The target was an acyl-homoserine-lactone synthase from Rhizobiales bacterium UBA3134, or possibly one domain of it, with this sequence: MIHVVTKANRAIYQEQMEEQFHIRHDIYVKQRKWMDLDRPDGREIDQFDNDDATYLLMLEDNRVIGGSRFVPTIKPHLMSEVFAFLANVRGVQRGHDIVEWTRIFIVPEKRSVFNLKKMYAGVLEYCLNEGFNTITIVMETWWIPRFLELGWDVIPLGEPMMHDNMEIIAVMVNI

The site centred on a short, largely hydrophobic helix and the neighbouring strands and loops. The starting design was a helical minibinder of 63 residues: MKLDIEKLTPEERKIYEEYLGGFPENRKLIRELIENPSKDLREQAKKILKAFKEGIIEKLFGF

A model of the two together, with the target as the first chain:
């Protein structure tokens, strides 16, 4: 089940919030070697994990098995503050109806087509409920054909680049 | 992802180096998409995903 966690209800999800910070560290730092994100406390937290962030958490038996983070593009966000150079063709997209999607994960033992489709459905439902017409993403390029197969309207914001031994790209997705 | 890039077997290193090469067909797809974002590239995307599932991306990331 996908749970929407905002500042308003974050207190009832405290355990799951801590859990997702540790899972993010395991995946992005330990496994993917994104060493700029390393912290001594075993949690992966950056400046965009703040009061304006919304989290979609996939829970089984109250345990986090997957997640995503959404941040408003009208405020400082990952693409605008860290990866603006990836938007060299179309620019960083900002708007009240444009949200940035980051930190998508499913824990390795729960990775399946079914759970991935549940995550996609949760993201689309969240965007519709909130009135977001466009998602922006900094991601590895191997996500591109997956989104295209789904029929998503994927528009690159710039050329892909190698960053920390990963080929990454900035895109927008029209809902 | 279970791959430790510091302790790769020869086969894992070949897969990892192919990944670092950026997958020529996926790069061609992305170039077309940059130039013409409204182009229907779903069939090309399906071919690339089949190649990913049969070897490289599934071994690296489990998707």
């Amino acid at each position: 089940m996908i749970h929407v966690v905002t500042k308003a209800n974050r207190a009832i999800y405290q355990e799951q919030m801590e859990e997702q910070f540790h899972i993010r560290h395991d995946i992005y730092v330990k496994q993917r070697k994104w060493m700029d994100l390393d912290r001594p406390d075993g949690r992966e937290i950056d400046q965009f994990d703040n009061d304006d962030a919304t989290y979609l958490l996939m829970l089984e038996d109250n345990r986090v098995i997957g997640g995503s983070r959404f941040v408003p593009t009208i405020k400082p966000h990952l693409m605008s503050e860290v990866f603006a150079f990836l938007a060299n063709v179309r620019g960083v997209q900002r708007g009240h109806d444009i949200v940035e999607w980051t930190r998508i994960f499913i824990v390795p033992e729960k990775r399946s087509v079914f759970n991935l489709k549940k995550m996609y459905a949760g993201v689309l439902e969240y965007c519709l409920n909130e009135g977001f017409n466009t998602i922006t993403i900094v991601m590895e390029t191997w996500w591109i054909p997956r989104f295209l197969e789904l029929g998503w309207d994927v528009i690159p914001l710039g050329e892909p680049m190698m960053h920390d031994n990963m080929e990454i790209i900035a895109v927008m997705v029209n809902i | 992802m279970k791959l430790d890039i510091e302790k790769l077997t020869p086969e894992e290193r070949k897969i990892y180096e192919e990944y670092l090469g950026g997958f020529p067909e996926n790069r061609k797809l992305i170039r077309e998409l940059i130039e013409n974002p409204s182009k229907d590239l779903r069939e090309q995307a399906k071919k690339i995903l089949k190649a990913f599932k049969e070897g490289i991306i599934e071994k690296l990331f489990g998707f």

All structures and outcomes described here were computed, and none came from an assay. At the outset, the binder's three helices gathered around the target helix spanning T141 to E149. Each variant was made from the baseline, meaning the best design so far, and compared with it.

Predicted binding deteriorated sharply after I30Q+G62D. Binder I30, in helix 1, had rested against target T141, I144 and P160, while G62, in the binder's tail, had grazed target R111. Glutamine may have been too polar for that mostly nonpolar patch, but the variant could not be placed reliably on the target, and either substitution could have been responsible.

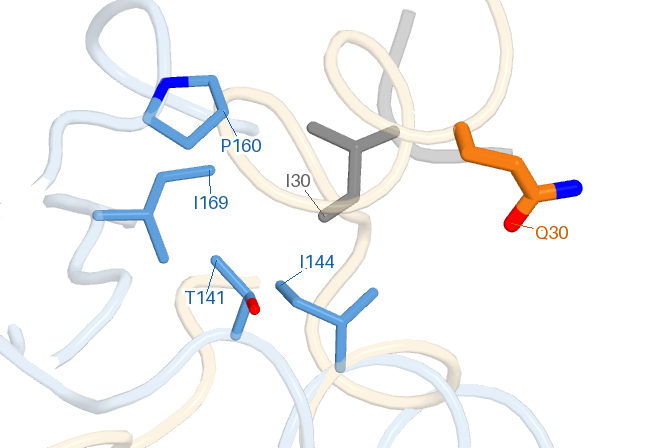
I30Q overlaid on the baseline pose, with the old side chain gray, the new one orange, and target T141, I144, P160 and I169 blue. The close-ups each come from a single predicted structure, whose polar contacts are dashed; the text goes by what most predictions agree on, which may be fewer bonds.

There was reason to expect that A45L+L49F+F61L made binding much weaker. In binder helix 2, A45 had met target P145 and L148, and L49 had met P145, R146 and E149; F61, in helix 3, had leaned on target W142. No dependable pose emerged. The larger side chains perhaps crowded the target helix, while leucine at 61 gave up an aromatic pairing.

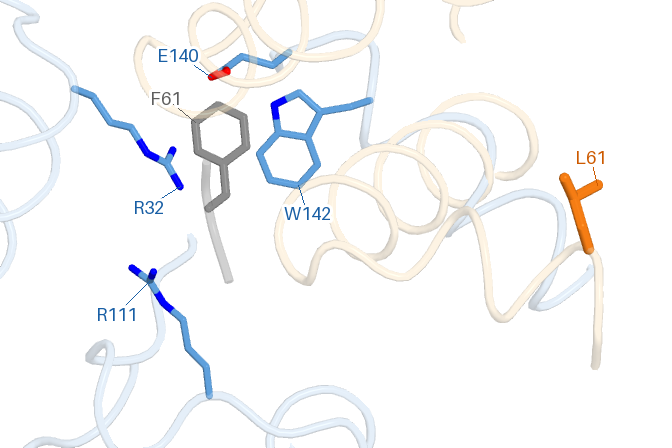
F61L overlaid on the baseline pose, near target R32, R111, E140 and W142.

Benchmarked against the baseline, I30W+L33Q+R42N ranked far lower for predicted binding. Binder L33, a turn beyond I30, had covered target L148 and P156, and R42 in helix 2 had hydrogen-bonded to the backbone of target E149. The new contacts were uncertain, leaving excess bulk at 30, polarity at 33 and lost reach at 42 all plausible causes.

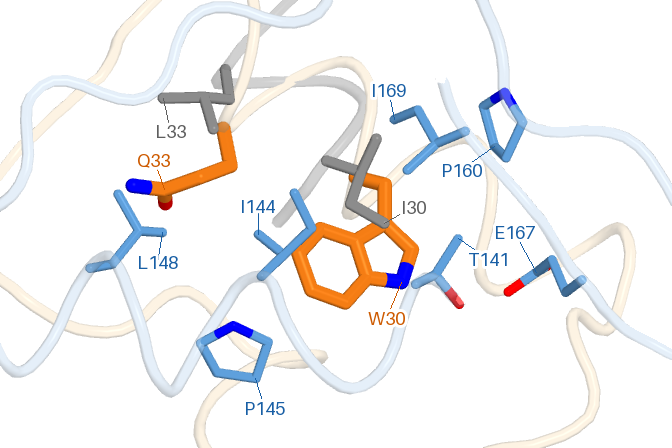
I30W+L33Q overlaid on the baseline pose, near target T141, I144, L148 and P160.

I5D+R42W greatly weakened modelled binding. Binder I5, in the opening loop, had made no lasting target contact, so suspicion fell more naturally on position 42, where a rigid tryptophan might not reproduce arginine's hydrogen bond. Without a trustworthy pose, however, harm from the new charge at 5 could not be excluded.

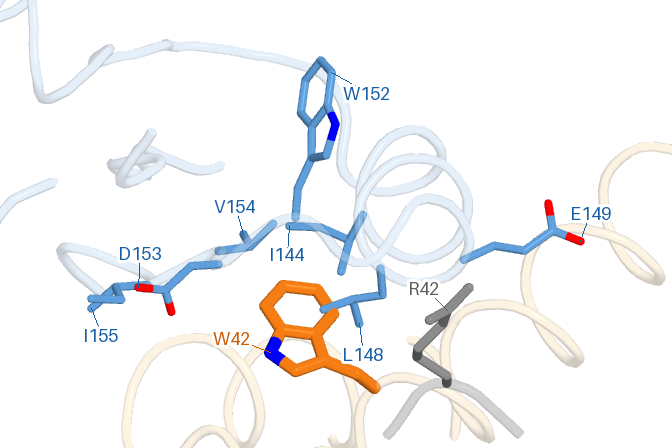
R42W overlaid on the baseline pose, near target L148, E149, W152 and D153.

Computed binding fell steeply after I30L+F61Y. Both substitutions were conservative: leucine moved a branch in the side chain that had faced target T141, I144 and P160, and tyrosine added a hydroxyl to the ring that had faced W142. That the binder found no convincing placement suggested a need for precise fit at one or both positions.

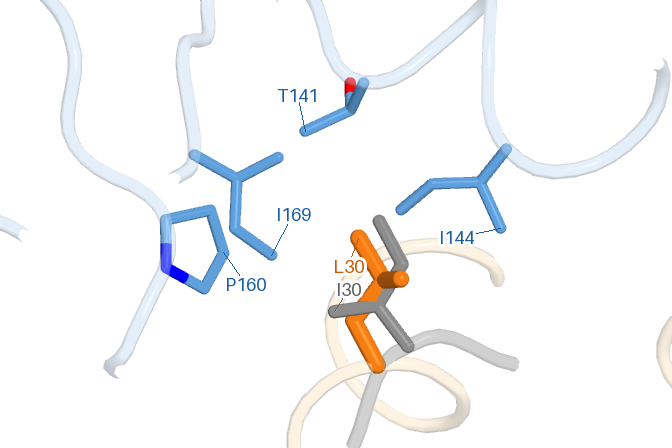
I30L beside target T141, I144, P160 and I169.

L20S+P37L was expected to make binding much weaker. Binder L20, in helix 1, had lacked a steady target partner, whereas P37, in the following loop, had touched target I155. The variant's position was unresolved. Since proline restricts the backbone and leucine often supports a helical core, the damage may have involved the binder's own fold.

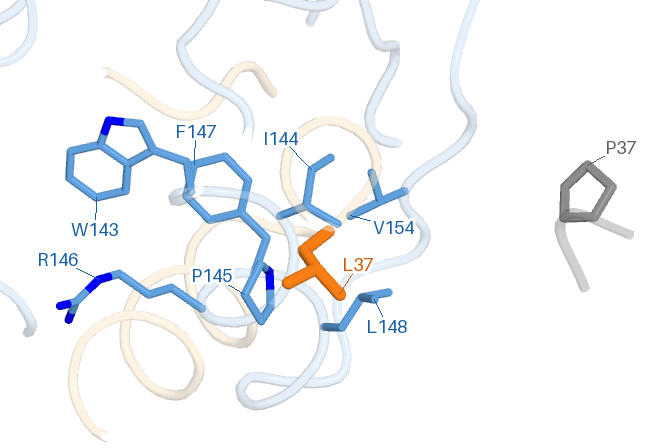
P37L overlaid on the baseline pose, with target I144, P145, L148 and V154.

Against the baseline, D4S+K46H ranked about equally for predicted binding and was not kept. Serine lost binder D4's glancing contact with target K33. In helix 2, histidine hydrogen-bonded to target E149, against which lysine had packed. Both positions seemed tolerant of these polar replacements, although opposing effects could have cancelled.

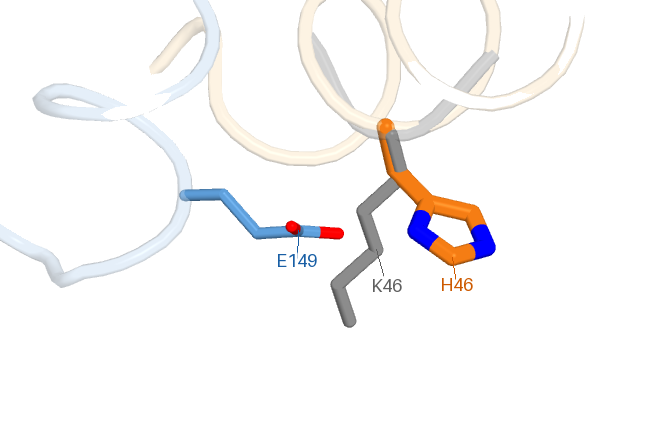
K46H beside target E149.

M1L+L33I+F63L severely weakened predicted binding. At the binder's ends, M1 had had no stable contact, while F63 had lain against target L116 and W142, with a backbone hydrogen bond to R146. No reliable complex resulted. The missing ring may have mattered, or isoleucine at 33 may have fitted target L148 and P156 less well.

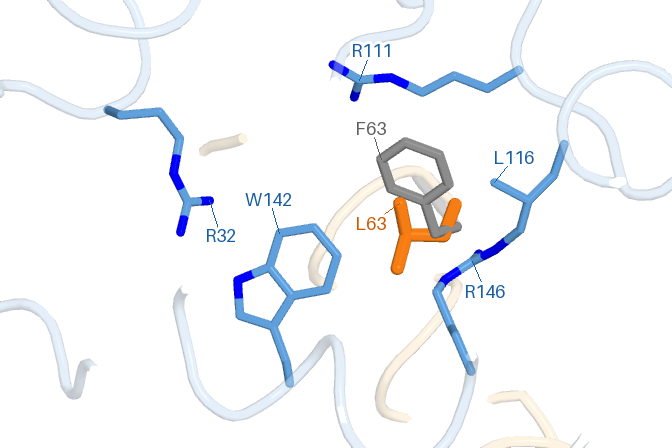
F63L among target R32, R111, L116, W142 and R146.

Modelled binding deteriorated markedly after L33M+A45I+I57V. Binder L33 and A45 had shared target L148, and I57 in helix 3 had touched target W142. All the replacements were hydrophobic, yet the binder's placement became uncertain, suggesting that size and shape mattered as well as greasiness.

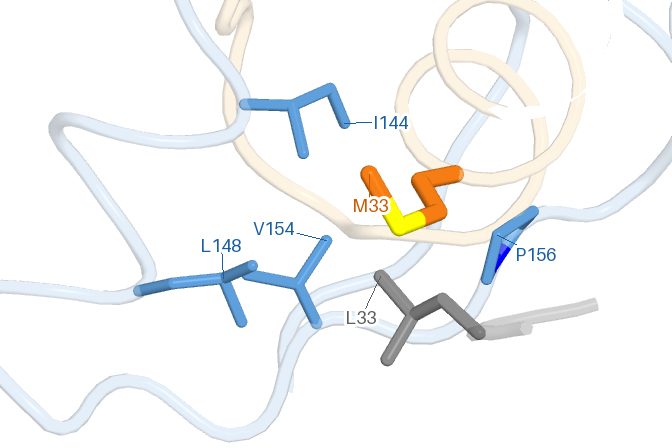
L33M overlaid on the baseline pose, near target I144, L148, V154 and P156.

There was reason to expect far weaker binding from R27Y+P37V+A45V. Neutral tyrosine could not preserve the salt bridge from binder R27, in helix 1, to target E167. Valines also replaced the proline beside target I155 and the alanine against P145 and L148. With no credible pose, lost charge and altered packing could not be separated.

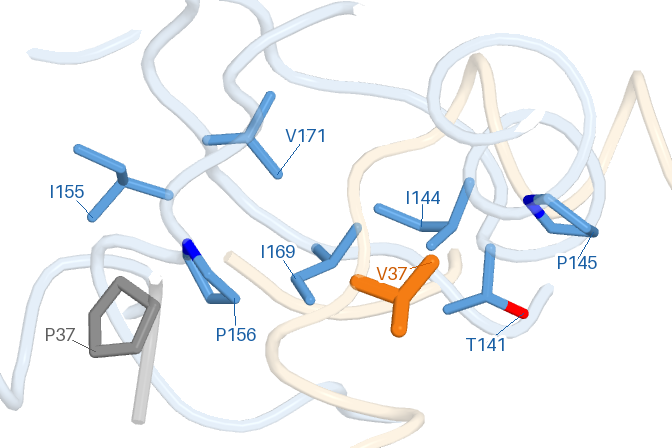
P37V overlaid on the baseline pose, with target I144, I155, P156 and I169.

Compared with the baseline, P37L+R42Q+A45M ranked far lower for computed binding. The original residues had engaged target I155, the E149 backbone, and P145 and L148, respectively; their replacements could not be located with confidence. Every enlargement of binder A45 had now accompanied a large loss, hinting at limited room, though none was tested alone.

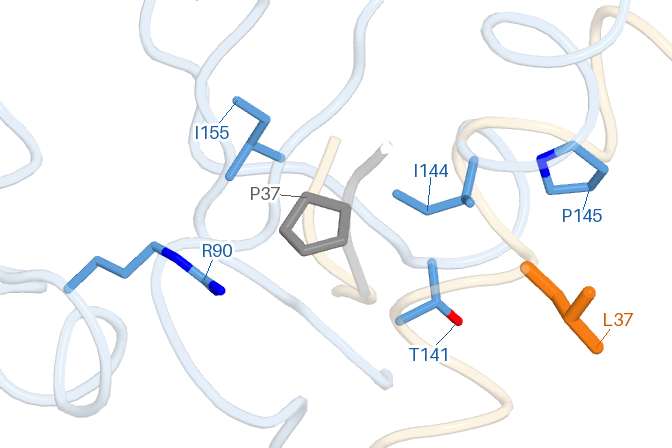
P37L overlaid on the baseline pose, with target R90, T141, I144, P145 and I155.

I34Q+F61W greatly weakened predicted binding, leaving the starting design as the baseline. In helix 1, glutamine retained binder I34's contact with target P156 and hydrogen-bonded to the G158 backbone, but lost the packing on E159 and a backbone hydrogen bond to R90. Binder W61 only brushed target R111, E140 and W142. The pose shifted, and binder F63 lost its backbone bond to target R146. The new hydrogen bond apparently could not repay these losses.

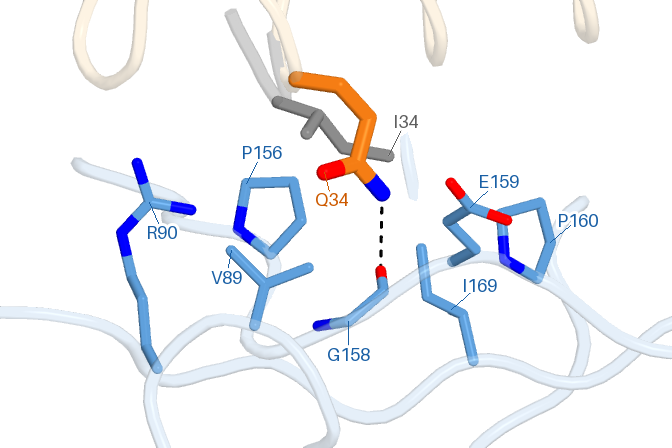
I34Q among target R90, P156, G158 and E159.

Predicted binding improved after K7N+F23Q, and this variant became the baseline. Binder position 7, in the opening loop, had no steady target contact before or after. In helix 1, Q23 lightly touched target T141 and E167, where phenylalanine had made no lasting contact. An amide plausibly suited those polar neighbours, but so faint a contact did not fully explain the gain.

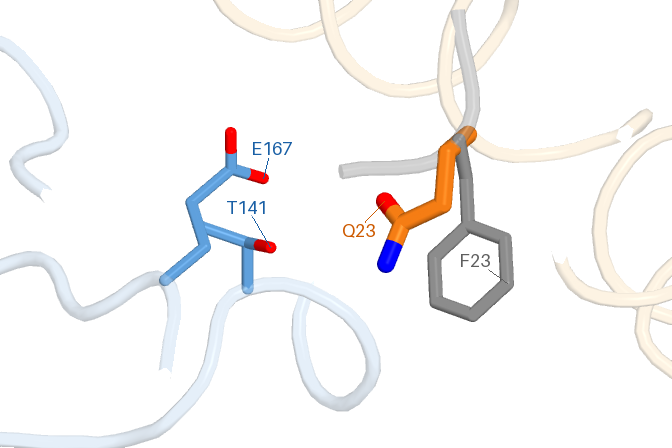
F23Q beside target T141 and E167.

I30F+L33I+L41M was expected to make binding far weaker and was discarded. Binder L41, just before helix 2, had only skimmed target L148, whereas I30 and L33 had lain against the patch containing target I144, L148, P156 and P160. Reshaping that pair seemed the likelier problem, although there was no secure pose to check.

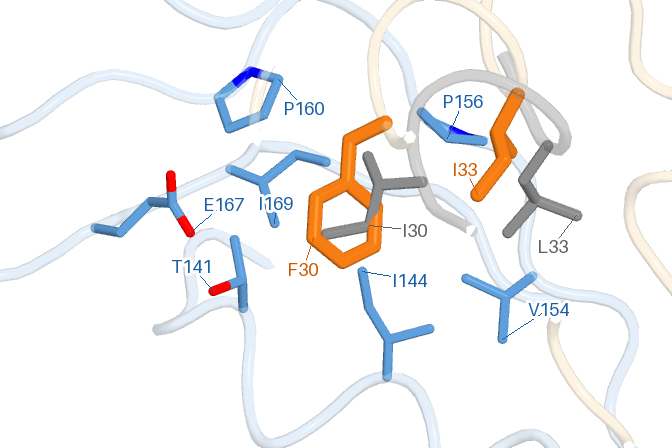
I30F+L33I among target T141, I144, P156 and P160.

Benchmarked against the baseline, G22H+L49S+F63Y ranked far higher for predicted binding, and all three substitutions were carried forward. Binder position 22, in helix 1, remained without a steady partner. S49 kept leucine's contact with target P145 but hydrogen-bonded to R146 and E149, with a backbone bond to R146 as well. A small hydroxyl plausibly suited these charged residues better than a hydrocarbon did.

In the baseline, binder F63 had by then moved against target I104, F105, I106, L116 and W143, with a backbone bond to R111; Y63 instead packed against I104, W142 and W143. At the binder's other end, the unchanged M1 gained contacts with target V138, M139 and I168. The benefit may therefore have been spread across the interface, and no single substitution could be credited.

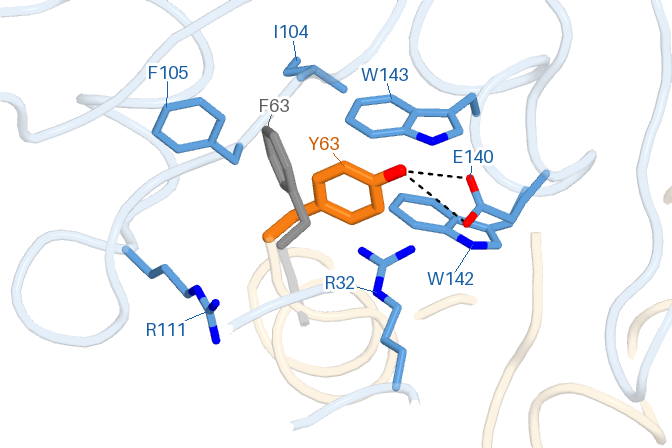
F63Y among target I104, F105, R111, W142 and W143.

K46R+G62D greatly weakened modelled binding and was not kept. Binder R46 still rested on target E149, and D62 kept glycine's backbone bond to target R111 while adding a salt bridge to R146. However, binder M1 lost its packing on target V138, M139 and I168. An attractive local gain thus came with a loss elsewhere that may have outweighed it.

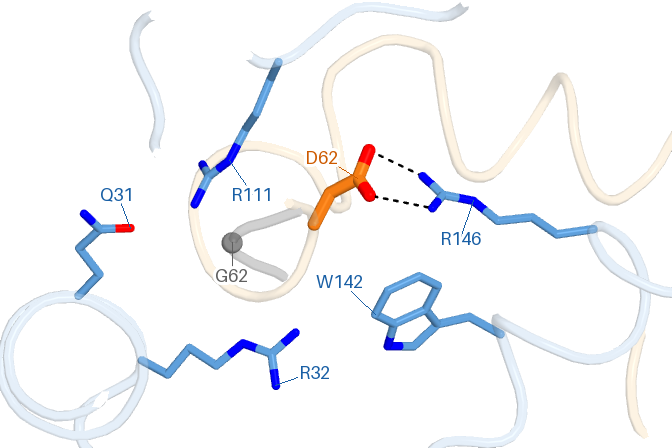
G62D among target R32, R111, W142 and R146.

The best design overall carried K7N+G22H+F23Q+L49S+F63Y, had a confidently modelled interface, and ranked far above the start for predicted binding. Its sequence was: MKLDIENLTPEERKIYEEYLGHQPENRKLIRELIENPSKDLREQAKKISKAFKEGIIEKLFGY

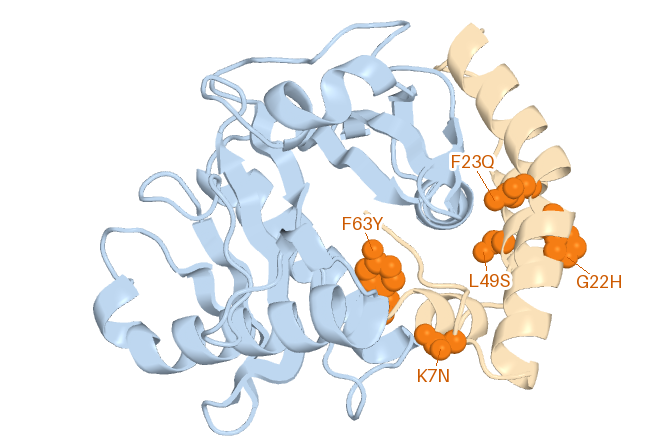
The final complex, with the target pale blue, the binder pale orange, and side chains differing from the start as orange spheres.

Taken together, the predictions favored a closely fitted hydrophobic centre: binder I30 against target T141, I144 and P160, L33 and I34 around target P156, a small A45 against P145 and L148, and P37 beside I155. Binder F52, I57, F61 and Y63 supplied aromatic and aliphatic surfaces around target W142, while binder M1 reached V138, M139 and I168. Charged target residues were served by polar partners, with binder R27 and Q23 at E167, S49 at R146 and E149, and E58 at R146.

The predictions argued against enlarging binder A45, introducing aspartate at 62, or replacing I30, L33, P37, R42 or F61, even with similar residues, although each warning rested on combined substitutions. They favored preserving the central packing and placing neutral hydrogen-bonding side chains where hydrophobic ones had been near the target's charges.